Changing a minibinder against a DUF669 domain, side chain by side chain

We start with a 67-residue minibinder whose three helices lie against a DUF669 domain-containing protein from Aerococcaceae.

The target: MQQVTANYDPKTNPSQAESIPPGEYDVVIEAVGHTVYESGYDAIAIKAKIVGGDHADRIELININVDPGNETYTKWPNLLNNAIRSMTQFIYATGLQLTDDDWEDQLTLGQAVGEALGKQCVLRITDTTSKKSGKTYRNYEFLAYDDMPAF

The starting design: PPPPLSWAEVIAAFREFFDSDFDDKDEAIEKLEELIDLLENNPGSDSGEAKWLINILYQILDDVEDQ

Backbone model:
Amino acid sequence: MQQVTANYDPKTNPSQAESIPPGEYDVVIEAVGHTVYESGYDAIAIKAKIVGGDHADRIELININVDPGNETYTKWPNLLNNAIRSMTQFIYATGLQLTDDDWEDQLTLGQAVGEALGKQCVLRITDTTSKKSGKTYRNYEFLAYDDMPAF
Amino acid sequence: PPPPLSWAEVIAAFREFFDSDFDDKDEAIEKLEELIDLLENNPGSDSGEAKWLINILYQILDDVEDQ
Repeated sequence: MQQVTANYDPKTNPSQAESIPPGEYDVVIEAVGHTVYESGYDAIAIKAKIVGGDHADRIELININVDPGNETYTKWPNLLNNAIRSMTQFIYATGLQLTDDDWEDQLTLGQAVGEALGKQCVLRITDTTSKKSGKTYRNYEFLAYDDMPAF
Repeated sequence: PPPPLSWAEVIAAFREFFDSDFDDKDEAIEKLEELIDLLENNPGSDSGEAKWLINILYQILDDVEDQ
């Protein structure tokens, strides 16, 4: 057997089977932009890297699609409202100021929010348990530090 | 054991749900749960895209259950 795990450090190489626990995390935006997936569906993809604590350097991937023409949103318009809220939280939490033209389409928006790269904010991760399946799925909120009370 | 779905079959199933009309809330919930089970049992279910699509279906399920 080879010693392929001799220098393994769980803080820098988290298990693929282990998710980041729900909670509030200080994060830096390590990557952000428009992504077109292999299926043809697209999103603004955000890689939020935790800074500090037991889960430092772990990355949470958040996908947001705010295209009102998305087939999901024509049938389920509340999901679009949730997506717009999340994107608005992200823009505010990272200190960006966008114009109406920046919201023209997903590609333009993805370029505009690229200015969030390297910014820090709070990422709130919550898990919701489906009543029928008993399985959990994640919800995300982005919070600005200026909204946090000192001590 | 049944063979795993190809990604094309996963996407086709996802899109078929959105082409369907449901007059009955219970029928919509049943179809959502079938689709979620199908996607979660796919070997590619750990990919970032797969997790995103599954999350969309769970959000729809909660919206339907709260209506």

Helix 1 rests on target Ser39, Tyr41 and Trp76, helix 2 reaches target Lys132 and Lys135, and helix 3 runs from target Tyr37 to Tyr137. All the structures are models, and every effect on binding is an estimate that no experiment has tested. Substitutions are always in the binder, and each mutant is compared with the parent sequence, the best design so far.

We begin with Ile11His, in helix 1, where isoleucine rests on target Ser39. The resulting binder is predicted to be about as tight as the parent sequence. Histidine finds no steady partner, suggesting that the original contact matters little.

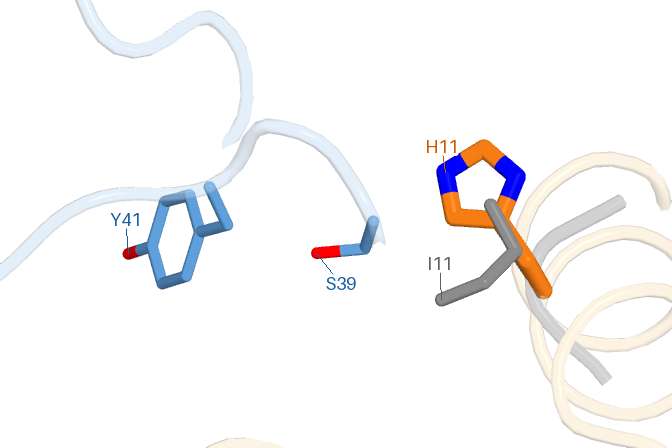
Ile11His near target Ser39 and Tyr41, with the old side chain gray, the new one orange and target residues blue. In every panel, a dashed line is a polar contact in that particular model; a bond that most other predictions lack is treated as absent in the text.

Trp52Ala + Tyr58Asn changes helix 3. Trp52 lies against target Tyr37, Tyr41, Asp42, Ala43, Asn63 and Asn65, and Tyr58 against target Ser130, Lys135 and Tyr137. The pair is a predicted loss for binding. Alanine reaches only Tyr37 and asparagine only Tyr137, so lost packing at either site could be responsible.

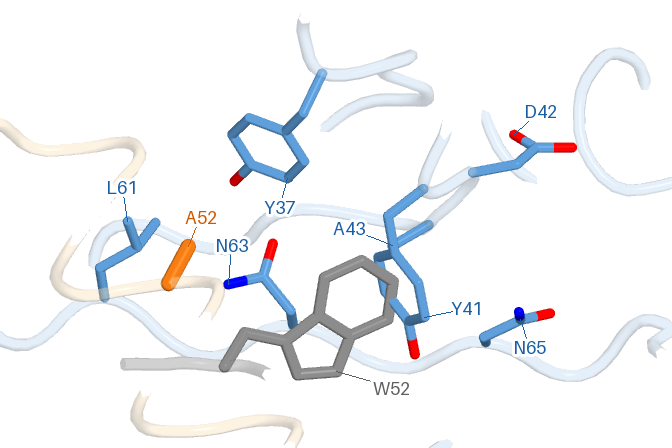
Trp52Ala with target Tyr37, Tyr41, Asn63 and Asn65.

Arg15Lys + Trp52Leu replaces the same tryptophan, plus a helix 1 arginine that hydrogen-bonds to target Tyr41 and the Ser39 backbone. This mutant's modeled grip is looser than before. Its placement is uncertain, so we cannot read new contacts or divide the blame.

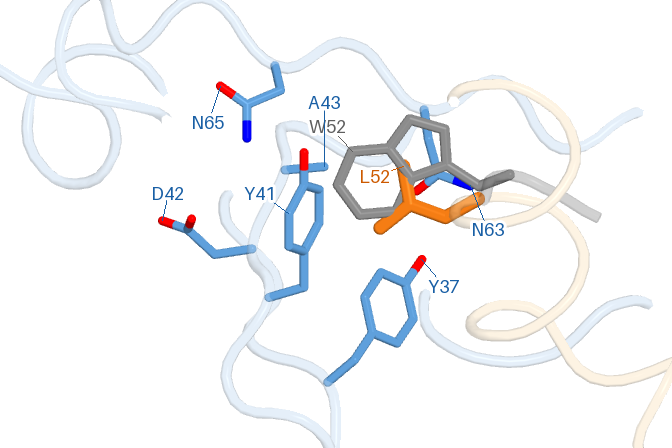
Trp52Leu with target Tyr37, Tyr41, Asn63 and Asn65.

Next is Glu49Asn, in helix 3, where glutamate leans on target Tyr37 and hydrogen-bonds to Ser39. The result is predicted to be a far looser binder, with no reliable docked position. Asparagine is shorter and neutral, and the missing negative charge may be what matters.

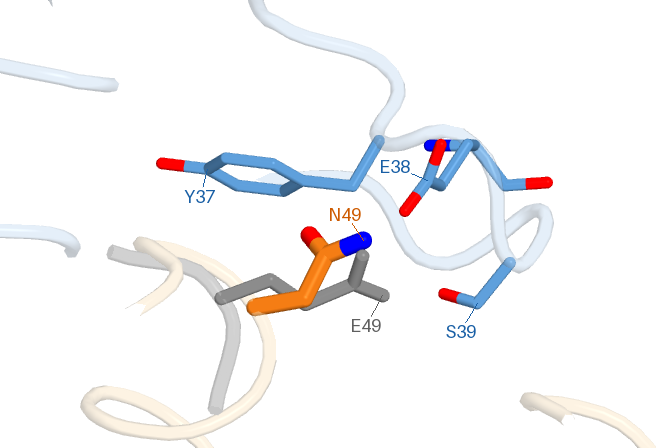
Glu49Asn beside target Tyr37, Glu38 and Ser39.

Trp52Phe puts a smaller ring in tryptophan's broad site around target Tyr41. It is computed to be roughly binding-neutral. Phenylalanine gives up target Asp42 and Asn65 but keeps Tyr37, Tyr41, Ala43 and Asn63, which apparently suffices.

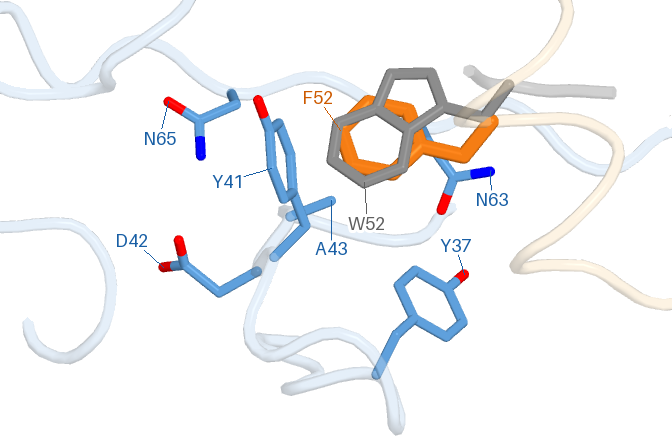
Trp52Phe among target Tyr37, Tyr41, Ala43 and Asn63.

Arg15Trp replaces the arginine bonded to target Ser39 and Tyr41. The predicted grip is no tighter or looser than before. Tryptophan keeps the Ser39 backbone bond and packs against target Tyr41, Glu71 and Thr72, perhaps offsetting the lost hydrogen bond to Tyr41.

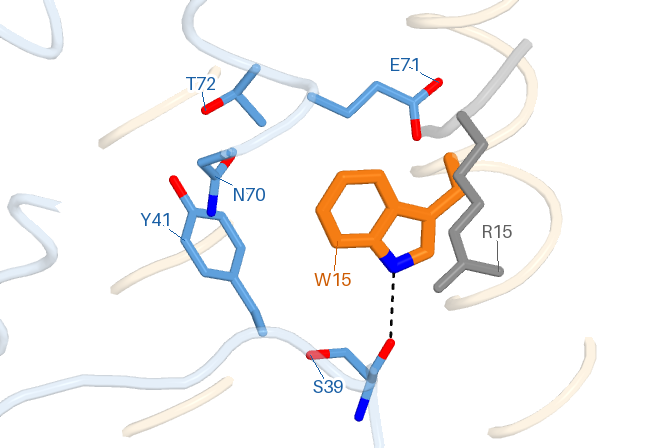
Arg15Trp with target Ser39, Tyr41, Glu71 and Thr72.

With Glu49Trp we return to the glutamate at target Tyr37 and Ser39, and the resulting binder is expected to be looser than the parent sequence. The model cannot place it with confidence. A bulky, neutral ring is plausibly a poor stand-in for a carboxylate that accepts hydrogen bonds.

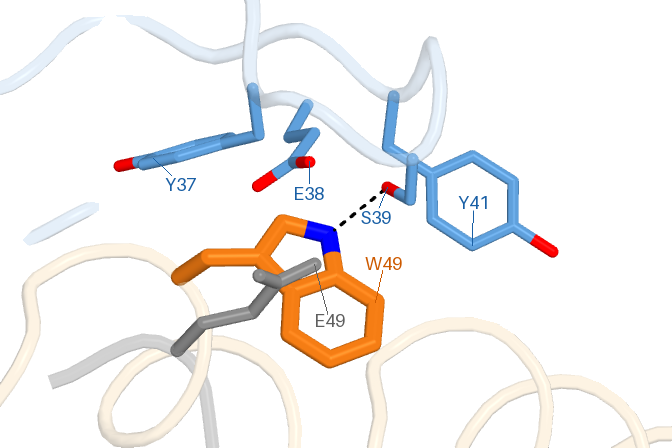
Glu49Trp beside target Tyr37, Glu38 and Ser39.

Ile29Leu alters a helix 2 residue lying against target Lys132. It is binding-neutral in the prediction. Leucine makes the same contact, so either greasy shape seems to suit the lysine's hydrocarbon stem.

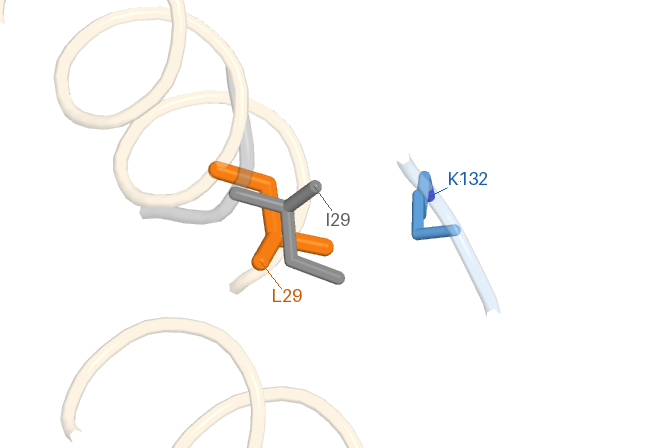
Ile29Leu against target Lys132.

Trp52Tyr offers another ring to the site stretching from target Tyr37 to Asn65. The modeled grip is tighter than before. Tyrosine keeps most of the packing and hydrogen-bonds to target Asn65 and the Asp42 backbone. Its hydroxyl, which phenylalanine lacks, probably suits this partly polar site. This mutant becomes the parent sequence.

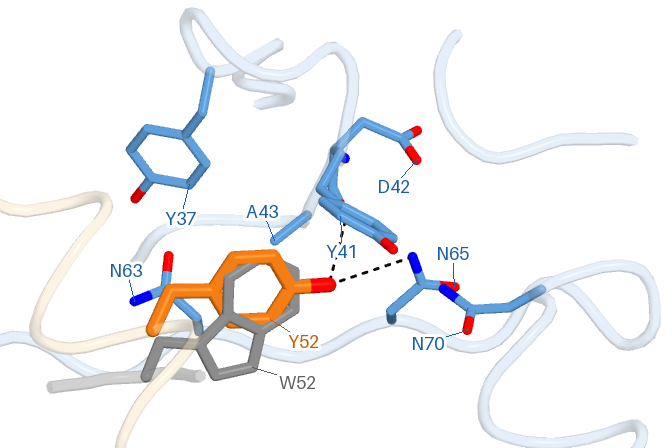
Trp52Tyr with target Tyr41, Asp42, Asn63 and Asn65.

Now consider Glu49Asp + Tyr58Asn. Glu49 hydrogen-bonds to target Ser39, and Tyr58 rests on target Lys135 and Tyr137. The resulting binder is predicted to be looser. Aspartate holds on to Ser39, while asparagine loses Lys135 and binder Tyr52 loses target Asp42. Removing the ring at 58 is a plausible cause, though it is not isolated.

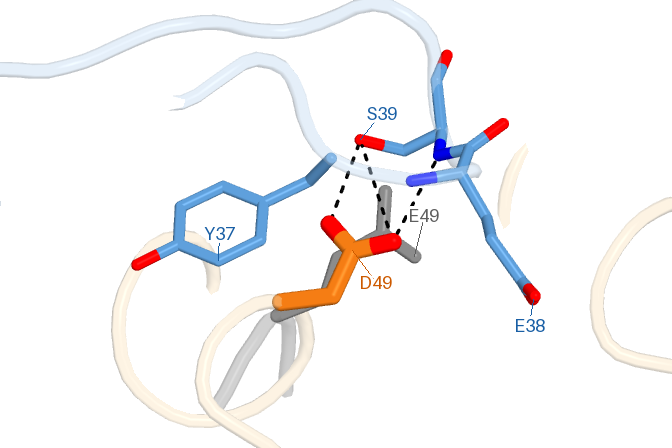
Glu49Asp with target Tyr37, Glu38 and Ser39.

Gly44Lys + Asp63Tyr changes a loop glycine with no steady partner and a helix 3 aspartate that hydrogen-bonds to target Asn78 and touches Leu79. The pair is a predicted gain for binding. Lysine forms a salt bridge with target Glu38, while tyrosine keeps the Asn78 bond and packs against target Trp76, Asn78 and Leu79. Charge pairing, added packing or both could explain it, and we carry both substitutions forward.

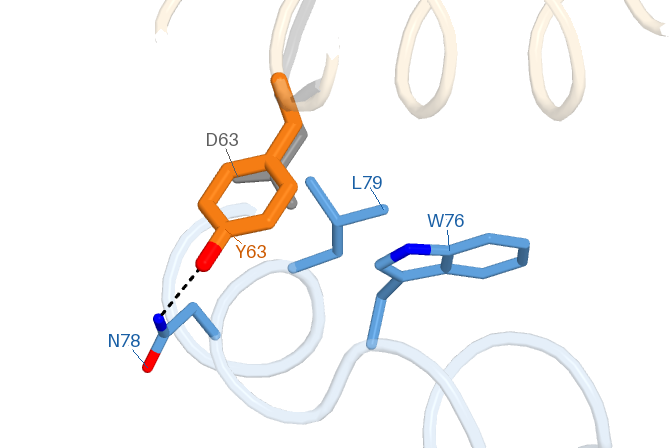
Asp63Tyr with target Trp76, Asn78 and Leu79.

Tyr52Ala removes the ring and its hydrogen bonds to target Asp42 and Asn65. The computed grip is far looser than before. Alanine touches only target Tyr41 and Asn63, and binder Phe14 and Arg15 stop packing against Tyr41. In this parent sequence, the ring seems to support neighboring contacts too.

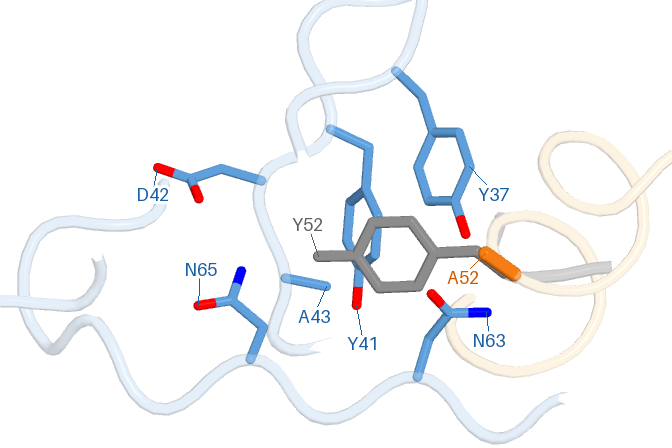
Tyr52Ala with target Tyr41, Asp42, Asn63 and Asn65.

Asp66Asn comes at the end of helix 3, where aspartate only grazes target Lys131. The resulting binder is predicted to be about as tight as the parent sequence. Asparagine has no lasting contact, and there was probably little to lose.

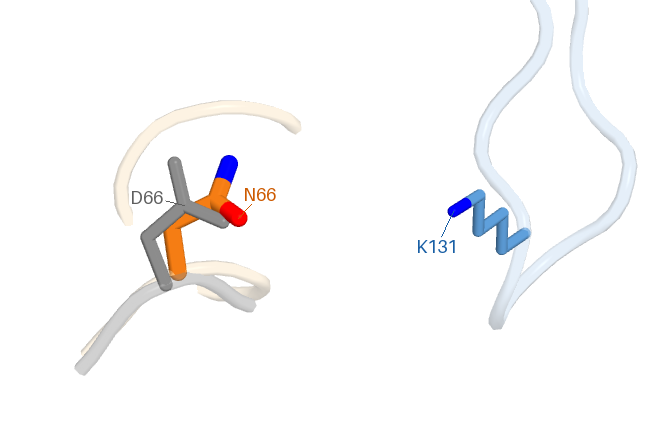
Asp66Asn near target Lys131.

Phe18Val shrinks a helix 1 residue that lies on target Glu71, Thr72 and Trp76, its backbone bonded to Lys75. It is a modeled gain for binding. Valine keeps all those partners. Elsewhere, binder Phe14 reaches target Thr72 and binder Gly48 bonds to target Asn63, while binder Tyr52 leaves target Tyr37 and Asp42. The smaller side chain may let the binder settle differently, and this mutant is our new parent sequence.

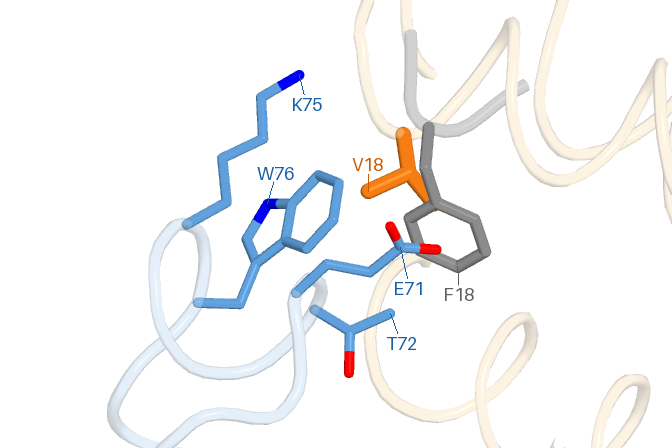
Phe18Val with target Glu71, Thr72, Lys75 and Trp76.

In Glu33Leu + Gln59Ser, the helix 2 glutamate hydrogen-bonds to the backbone of target Ser133, and the helix 3 glutamine touches target Leu79 and bonds to Asn82. The predicted grip is looser than before. Both new residues keep the packing but lose the hydrogen bonds, which may account for the decline.

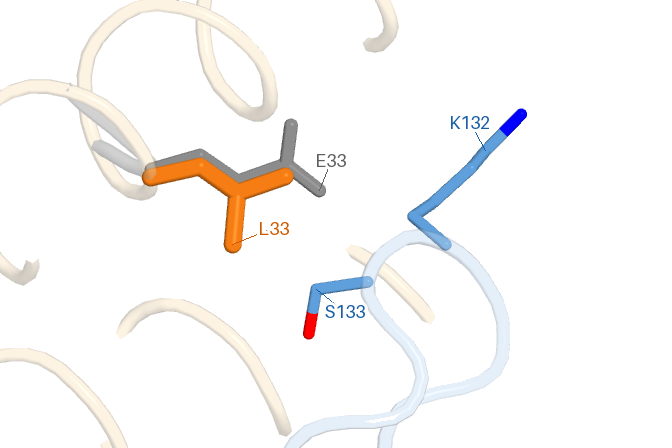
Glu33Leu near target Lys132 and Ser133.

Glu33Lys reverses the charge on that partner of target Ser133, and the resulting binder is expected to be about as tight as the parent sequence. Lysine lies along target Ser133 and Lys135, and binder Glu65 picks up a bond to the Ser133 backbone. Glu33's own bond thus looks dispensable, casting some suspicion on Gln59Ser in the previous mutant.

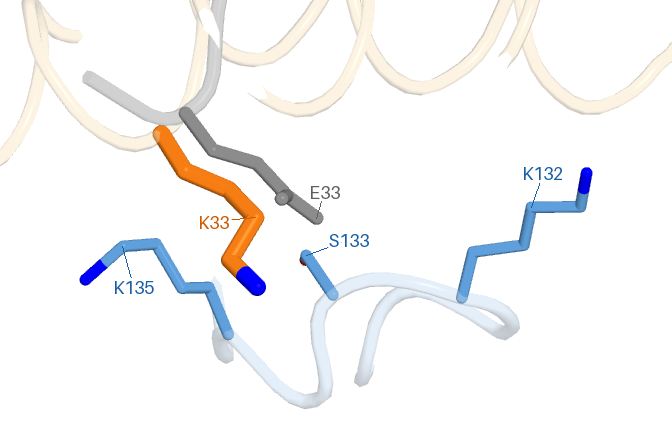
Glu33Lys with target Ser133 and Lys135.

Ala8Ser + Glu49Asp pairs a helix 1 position lacking steady contacts with the glutamate at target Tyr37 and Ser39. It is computed to be binding-neutral. Serine finds no partner either, while aspartate keeps the Ser39 bonds and adds one to the target's Glu38 backbone. Since similarly sized asparagine fared so poorly, charge appears to matter more than length.

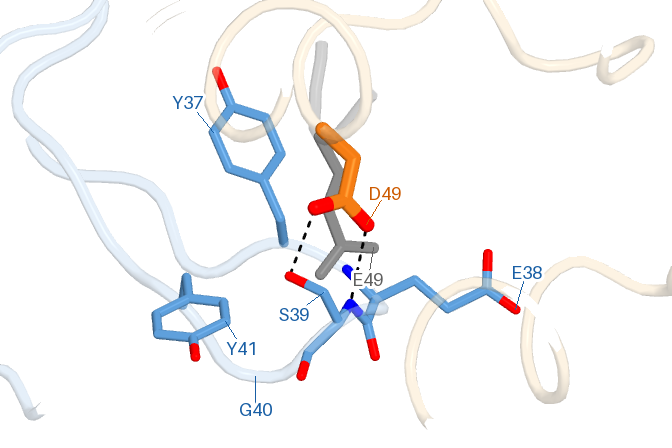
Glu49Asp beside target Tyr37, Glu38 and Ser39.

Glu49Asp + Tyr52Ala changes that glutamate along with the tyrosine, which now packs against target Tyr41, Asn63 and Asn65 and bonds to Asn65 and Asn70. The predicted grip is about the same as before. Aspartate again bonds to target Glu38 and Ser39, while alanine touches Tyr37, Tyr41 and Asn63 without hydrogen bonds. The contacts do not explain why alanine is tolerated this time; Asp49, the Val18 now present, or both may compensate.

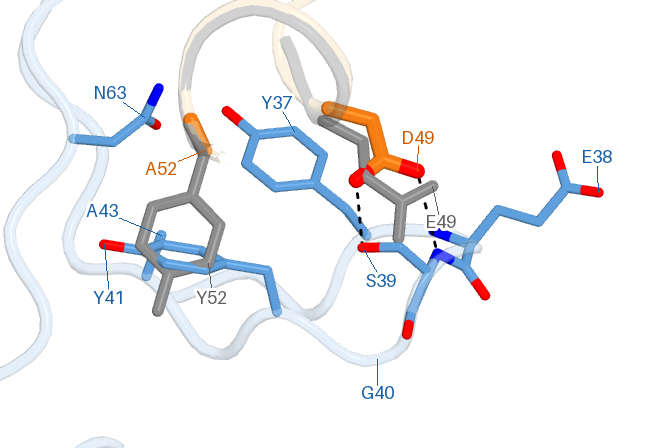
Glu49Asp + Tyr52Ala with target Tyr37, Ser39, Tyr41 and Asn63.

The best design overall carries Phe18Val + Gly44Lys + Trp52Tyr + Asp63Tyr. It is predicted to bind far better than the starting design, and its interface is modeled with confidence.

Its sequence: PPPPLSWAEVIAAFREFVDSDFDDKDEAIEKLEELIDLLENNPKSDSGEAKYLINILYQILDYVEDQ

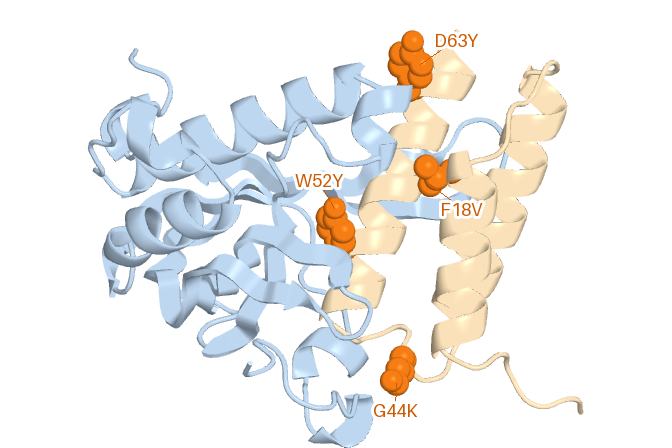
The final complex, with the target pale blue, the binder pale orange and side chains that differ from the start as orange spheres.

So what does this target want? The predictions favor a carboxylate at binder position 49, facing target Ser39, and an aromatic ring at 52, beside target Tyr41, preferably tyrosine with its hydrogen-bonding hydroxyl. They favor compact valine over phenylalanine at 18, against target Thr72 and Trp76. They also favor, as a pair, lysine at 44 for target Glu38 and tyrosine at 63 for target Trp76 and Asn78.

Positions 11, 15, 29, 33 and 66 each tolerate a substitution with no predicted gain. The models argue against neutral asparagine or tryptophan at 49, and against small side chains at 52, though one combination tolerates alanine. Tyr58 and Gln59 also seem worth keeping, on the weaker evidence of paired substitutions.